# Designing a minibinder against a halobacterial endonuclease

A phenylalanine on a helix of the target sits at the centre of the site, with the N-terminal tail to one side and strands and loops to the other. The target is a PD(D/E)XK endonuclease domain-containing protein from Halobacteria, and the binder has 73 residues and three helices. Structures are computed, and every shift in binding reflects a model's assessment of the interface, not a measurement.

Target: MSEDLFPSQERGRDASEWVAAQFSLERADGRDWCDLVNPRTGAKHEVKSARPDRRFRIWEDNHRSLTASDGQNVAWYDFVILSSGSTPEPLDHRRMKPATVTQLVKDRGGWNRAGHSKRDGRQHKLPVSEVF

Starting binder: MMTEAEREAERAEVRRLLRRAQRLERQQGGDFEAGRAMVDKLLSHPNPTARDFAKVKRMLRYHIEELEAAQAR

Co-folded model of the target and the binder:
């Protein structure tokens, strides 16, 4: 396996900390809707992670914000596959433009209400296989 | 499976991408230590796979793309 080639996540922190370390990104303000920002360009990054056979959860409201940001500056999704186990390690990473995600969501039936999510609004669960 | 010749070609390409990313980073006041660490780990691996090279090259290219965008500002 190739998981040893990526730096380990420190102390089981989320995928956002790993992405930030790899690309010199900074955490966005705690009140901001996105996860990370590039301090040199202002580009905004939304980080999604999932186990290999699971799905990335994309919220419609965040997606619309990220899409609008890409129209004014630069915006990305950063998708991360995490290993199973008590201390997940990043196995793979890929970026995707918001517009590409829009098309994937449309092709897969659009946004849906979450049945047992605590969060109001609509979502789409994008399979890992659609990104990787 | 990769042949040794293919592996050597991939190592050369990864080194080239790293040098390009480091040059761009330096021109903008940084050092890109995370990228150097990742590549050093890949290059010290005795038998890296084609998938290992693809992952590292993809991450280097993403970093280059953002650095080039920052430079164009």
């Amino acid at each position: 396996m190739s998981e040893d080639l990526f730096p380990s996540q420190e102390r089981g922190r989320d995928a956002s900390e790993w992405v930030a370390a790899q690309f010199s990104l900074e955490r966005a303000d705690g009140r901001d809707w996105c996860d990370l920002v590039n301090p040199r360009t202002g580009a905004k990054h939304e980080v999604k992670s999932a186990r290999p056979d699971r799905r990335f959860r994309i919220w419609e409201d965040n997606h619309r914000s990220l899409t609008a940001s890409d129209g004014q500056n630069v915006a990305w999704y950063d998708f991360v596959i995490l290993s199973s186990g008590s201390t997940p390690e990043p196995l793979d990473h890929r970026r995707m433009k918001p517009a590409t995600v829009t098309q994937l969501v449309k092709d897969r039936g659009g946004w849906n209400r979450a049945g047992h999510s605590k969060r109001d609004g609509r979502q789409h669960k994008l399979p890992v296989s659609e990104v990787f | 499976m990769m042949t040794e010749a293919e592996r050597e070609a991939e190592r050369a390409e990864v080194r080239r991408l790293l040098r390009r990313a480091q040059r761009l980073e330096r021109q903008q006041g940084g050092d890109f230590e995370a990228g150097r660490a990742m590549v050093d780990k890949l290059l010290s691996h005795p038998n890296p796979t084609a998938r290992d090279f693809a992952k590292v090259k993809r991450m280097l290219r993403y970093h280059i793309e953002e650095l080039e965008a920052a430079q164009a500002r």

That phenylalanine, target F23, meets M59, Y62 and H63 of binder helix 3, while helix 2 lies along the target's tail. Each design is compared with the reference, the best design up to that point.

## The target's N-terminal tail

With M38I+H45Y, predicted binding drops sharply. Binder M38, in helix 2, originally rests against target F6, whereas loop residue H45 has no lasting contact. The variant cannot be placed reliably, and the two changes cannot be separated here.

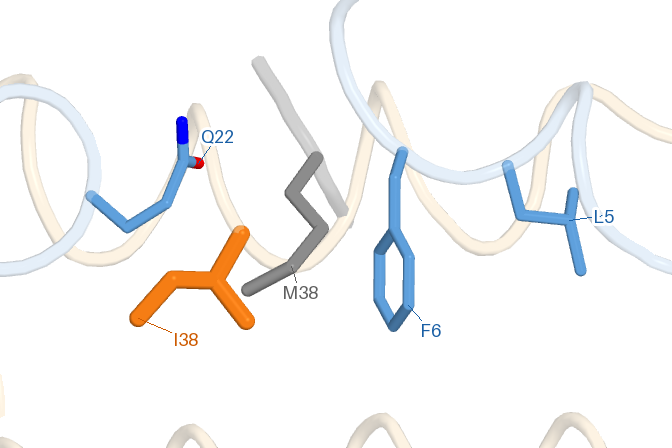
M38I, overlaid on the earlier pose near target L5, F6 and Q22, with the old side chain gray, the new one orange and target residues blue. The close-ups each come from a single predicted structure, whose polar contacts are dashed; a bond that most other predictions lack is treated as absent in the text.

In the presence of K55E, modelled binding appears diminished. Binder K55, in helix 3, lies against target F6 and D92 and hydrogen-bonds to the L91 backbone. The variant's position is uncertain, but a glutamate would plausibly be repelled by D92.

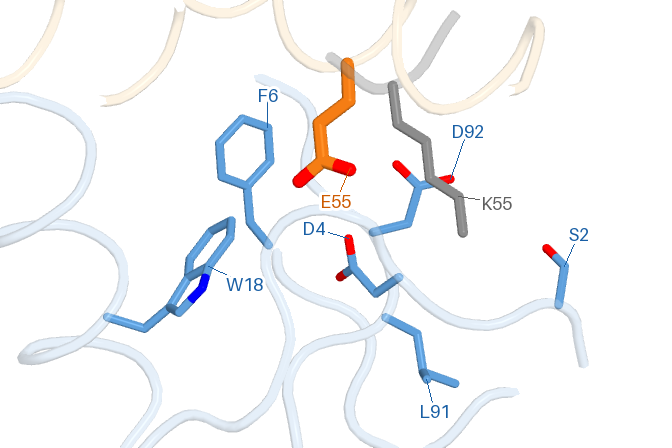
K55E near target F6, L91 and D92.

Carrying K41M, the design is predicted to bind more weakly than the reference. This helix 2 lysine hydrogen-bonds to the backbone of target D4, and methionine touches P7 instead. Losing the donor may account for the decline, although contacts also shift along helix 3.

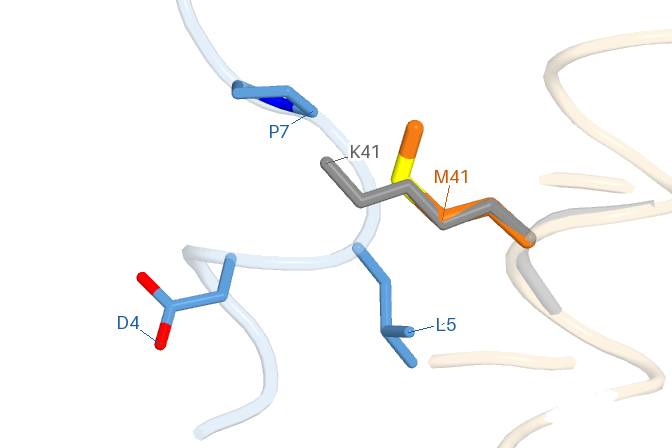
K41M near target D4, L5 and P7, with the old binder overlaid on the new pose.

If the binder acquires D52N, the complex is expected to be less stable. Binder D52, in helix 3, hydrogen-bonds to target S2 and touches L5. The variant has no dependable placement. Asparagine is similar in size, which suggests that the charged carboxylate matters.

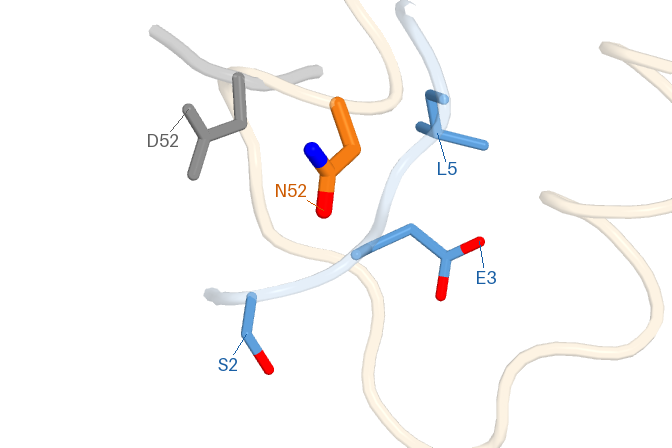
D52N near target S2, E3 and L5.

For H45Y+K55A, the predicted outcome is a gain of affinity, and this design becomes the reference. Binder Y45, like the histidine, makes no persistent contact, and A55 gives up the lysine's interactions, only grazing target D92. Position 55 evidently can do without a positive charge, but the contacts do not explain the gain or assign it to either change.

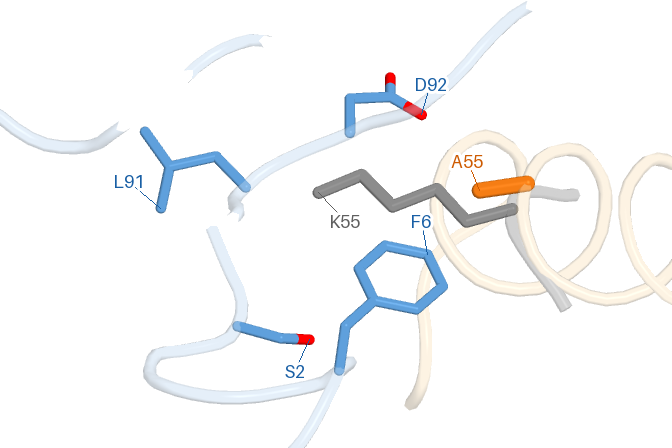
K55A near target F6, L91 and D92.

The affinity of the G30A+M38I variant is estimated to be far below that of the reference. Binder G30, in the loop after helix 1, has no regular target partner, and M38 now only brushes target Q22. No trustworthy pose emerges to show what either replacement does.

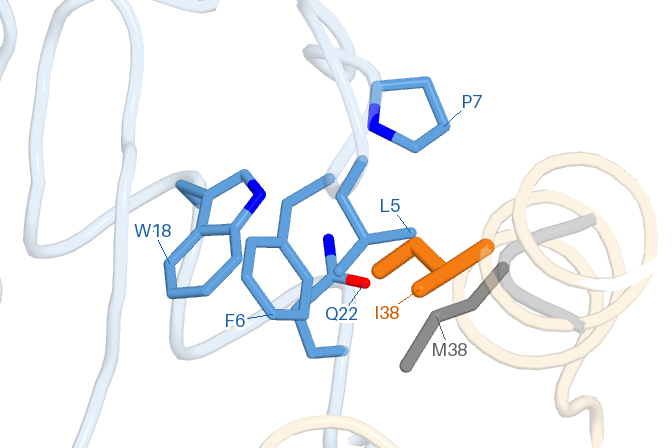
M38I, overlaid on the earlier pose near target F6, W18 and Q22.

With M38I alone, predicted binding again falls steeply, and the binder's placement remains unresolved. This change is therefore sufficient for a large loss in this background. Isoleucine branches close to the backbone and may fit less readily than flexible methionine in the present arrangement.

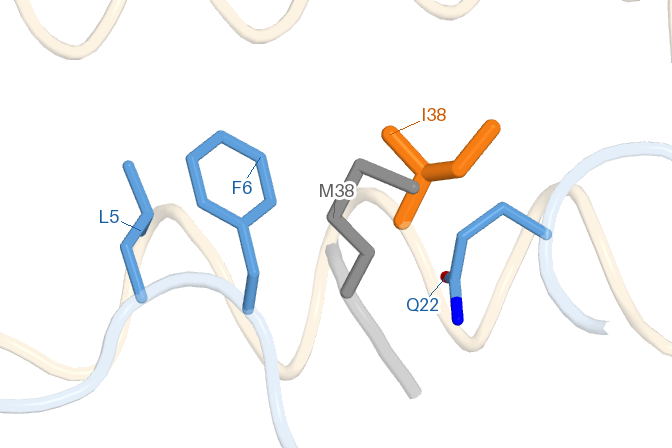
M38I alone, overlaid on the earlier pose near target L5, F6 and Q22.

## The R40 loop and the F23 patch

In the presence of Q28E+R73E, computed binding appears reduced. At binder position 28, in helix 1, glutamate sits more closely against target R40 than glutamine does, but forms no salt bridge. At the binder's C-terminus, R73 hydrogen-bonds to the R40 backbone, whereas E73 has no stable contact. That lost bond is a possible cause, though neither change is isolated.

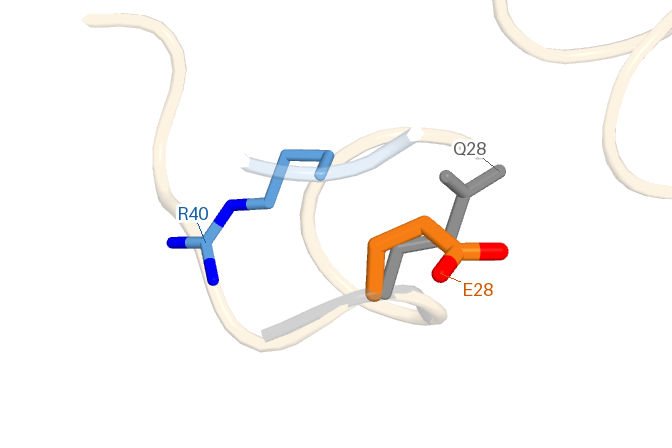
Q28E beside target R40, with the old binder overlaid on the new pose.

Carrying Y62E+H63W, the design is predicted to be a much weaker binder. Binder Y62 lies against target F23, H93, R94 and R95 and hydrogen-bonds to the R95 backbone, while H63 also covers F23. The variant cannot be positioned with confidence. Glutamate removes a broad aromatic surface and tryptophan may crowd the site, so either could be responsible.

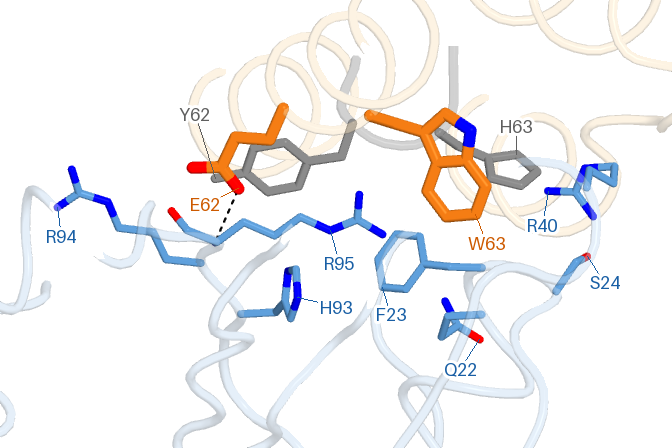
Y62E+H63W near target F23, H93, R94 and R95.

With Q28F+G30A in place, the modelled complex becomes much more stable, and both changes enter the reference. Binder Q28 only skims target R40, whereas F28 lies against both R40 and T41. An aromatic ring suits arginine's flat guanidinium group and aliphatic stem. Binder A30 makes no consistent contact but could stiffen its loop, so the credit stays with the pair.

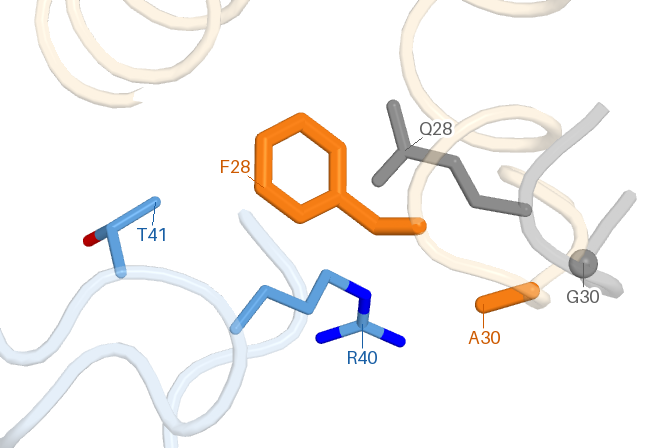
Q28F+G30A near target R40 and T41.

## Helix 2 beside F6 and Q22

For M38I on this new reference, the prediction is a gain of affinity, and the change is kept. Binder I38 nestles against target F6 and Q22, where methionine has only a glancing contact with Q22. The gain comes despite losses elsewhere, including the salt bridge from binder R51 to target D92. Since M38I is strongly unfavorable earlier, Q28F+G30A presumably seats the binder in a way that accommodates the branched side chain.

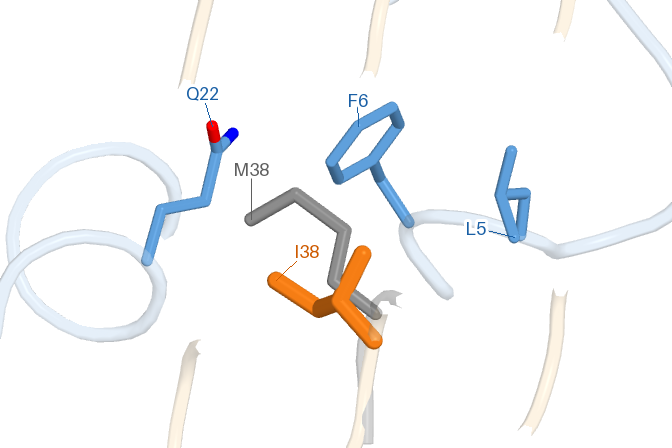
M38I near target L5, F6 and Q22.

The I38L variant's affinity is estimated to be much lower than the reference's. Leucine contacts target L5 instead of F6 and Q22, while binder K41 and L42 lose their packing with L5 and F28 leaves target T41. The isomers are similarly hydrophobic, so shape is the likely difference.

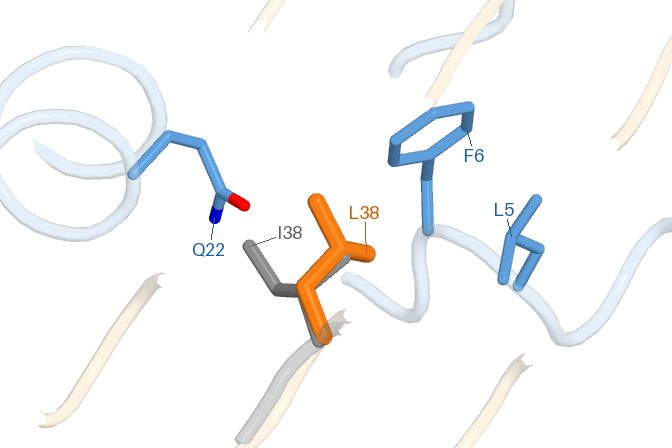
I38L near target L5, F6 and Q22.

## The binder's loops and helix 3

With A30L+A69E, predicted binding holds about steady, and the reference is unchanged. Binder A30 lightly touches target R40, and L30 makes a backbone hydrogen bond to it. In helix 3, A69 rests on target N73, whereas E69 meets V74 and forms a salt bridge with K97, but also approaches the like-charged D70. The pose shifts, breaking the salt bridge between binder E25 and target R40, so gains and losses may cancel.

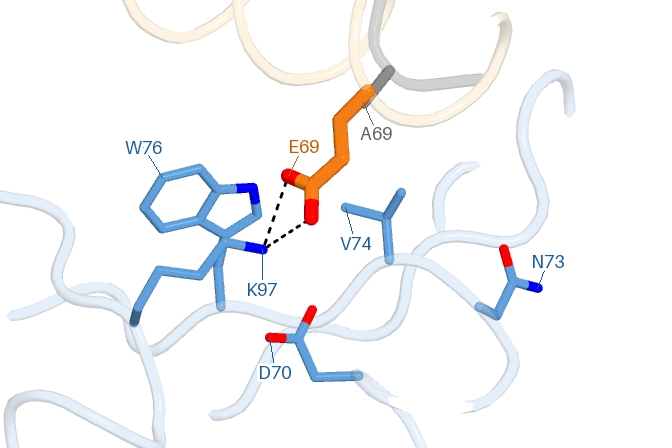
A69E near target D70, N73, V74 and K97.

In the presence of D31G+Y45H, modelled binding appears greatly diminished. Binder Y45 by now lies against target S2 and L5, contacts that histidine does not keep. Loop residue D31 has no fixed partner, and G31 gains a backbone hydrogen bond to target R40, but binder E25 and F28 both lose that arginine. Weaker packing at the tail and a rearranged loop could each contribute.

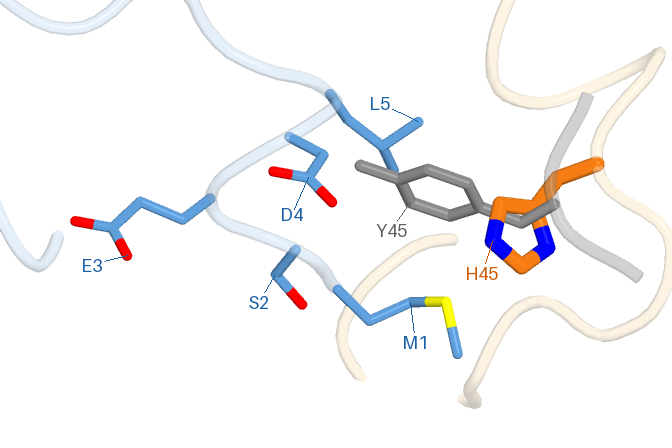
Y45H near target S2, D4 and L5.

Carrying R73E alone, the binder is predicted to be far weaker than the reference. Binder R73 now hydrogen-bonds to the backbone of target T41 and touches Q72 and V74. Glutamate does none of this, and the binder's F28 contact with T41 and D52 hydrogen bond to S2 also disappear. Together with the result for Q28E+R73E, this suggests that a long hydrogen-bond donor secures this end of the binder.

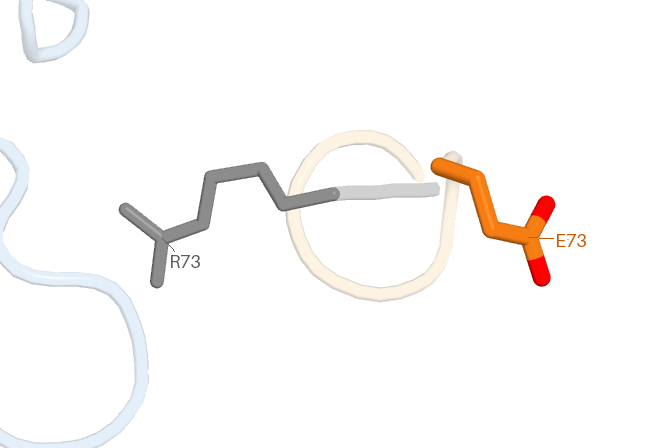
R73E, with the old binder overlaid on the new pose and no target residue close enough to draw.

Once the binder acquires M59I+H63T, the complex is expected to lose stability. Both original side chains lie on target F23. Binder I59 keeps that contact and adds F6 and Q22, but the shorter T63 scarcely reaches F23, and binder D52 loses its hydrogen bond to target S2. The extra contacts apparently do not compensate, though neither change is tested alone.

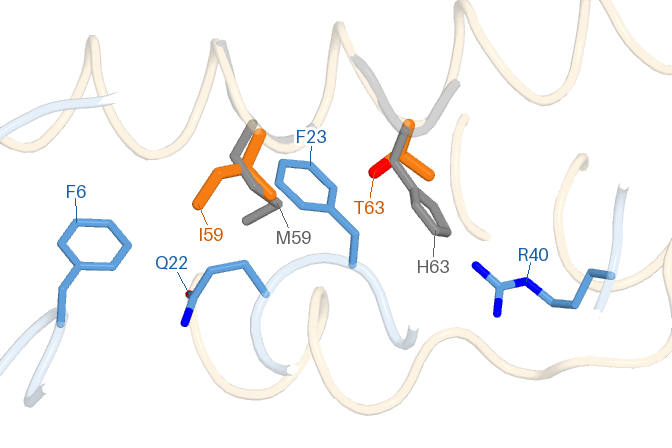
M59I+H63T near target F6, Q22 and F23.

## What the target wants from a binder

The best design overall carries Q28F+G30A+M38I+H45Y+K55A. It is predicted to bind far better than the starting design, with a confidently modelled interface.

Final binder: MMTEAEREAERAEVRRLLRRAQRLERQFGADFEAGRAIVDKLLSYPNPTARDFAAVKRMLRYHIEELEAAQAR

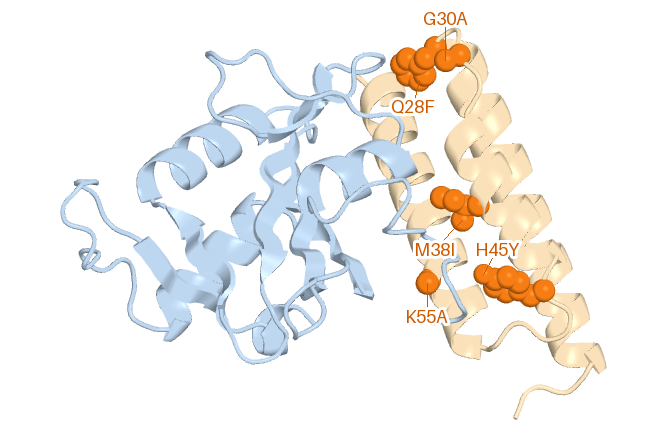
The final complex, with the target pale blue, the binder pale orange and side chains that differ from the start as orange spheres.

The predictions favor keeping target F23 covered by binder M59, Y62 and H63, with the tyrosine also reaching the H93 to R95 strand. At target R40 and T41, they favor an aromatic residue at binder position 28, introduced with A30, alongside the salt bridge from E25 and the long donor R73. Against target F6 and Q22, they favor isoleucine at binder position 38, but only once F28 and A30 are present.

Along the target's tail, the preferred binder side chains are a donor at 41, a carboxylate at 52 and the combination of tyrosine at 45 with a small residue at 55. Binder R58 and E66 supply salt bridges to target D92 and R95, although neither is varied.

The predictions argue against glutamate at binder positions 55 and 73, leucine at 38, methionine at 41 and asparagine at 52. They also disfavor D31G+Y45H and both paired replacements around target F23. A new contact helps little if it displaces established ones, and a change that is unfavorable in one background can merit another test in the next.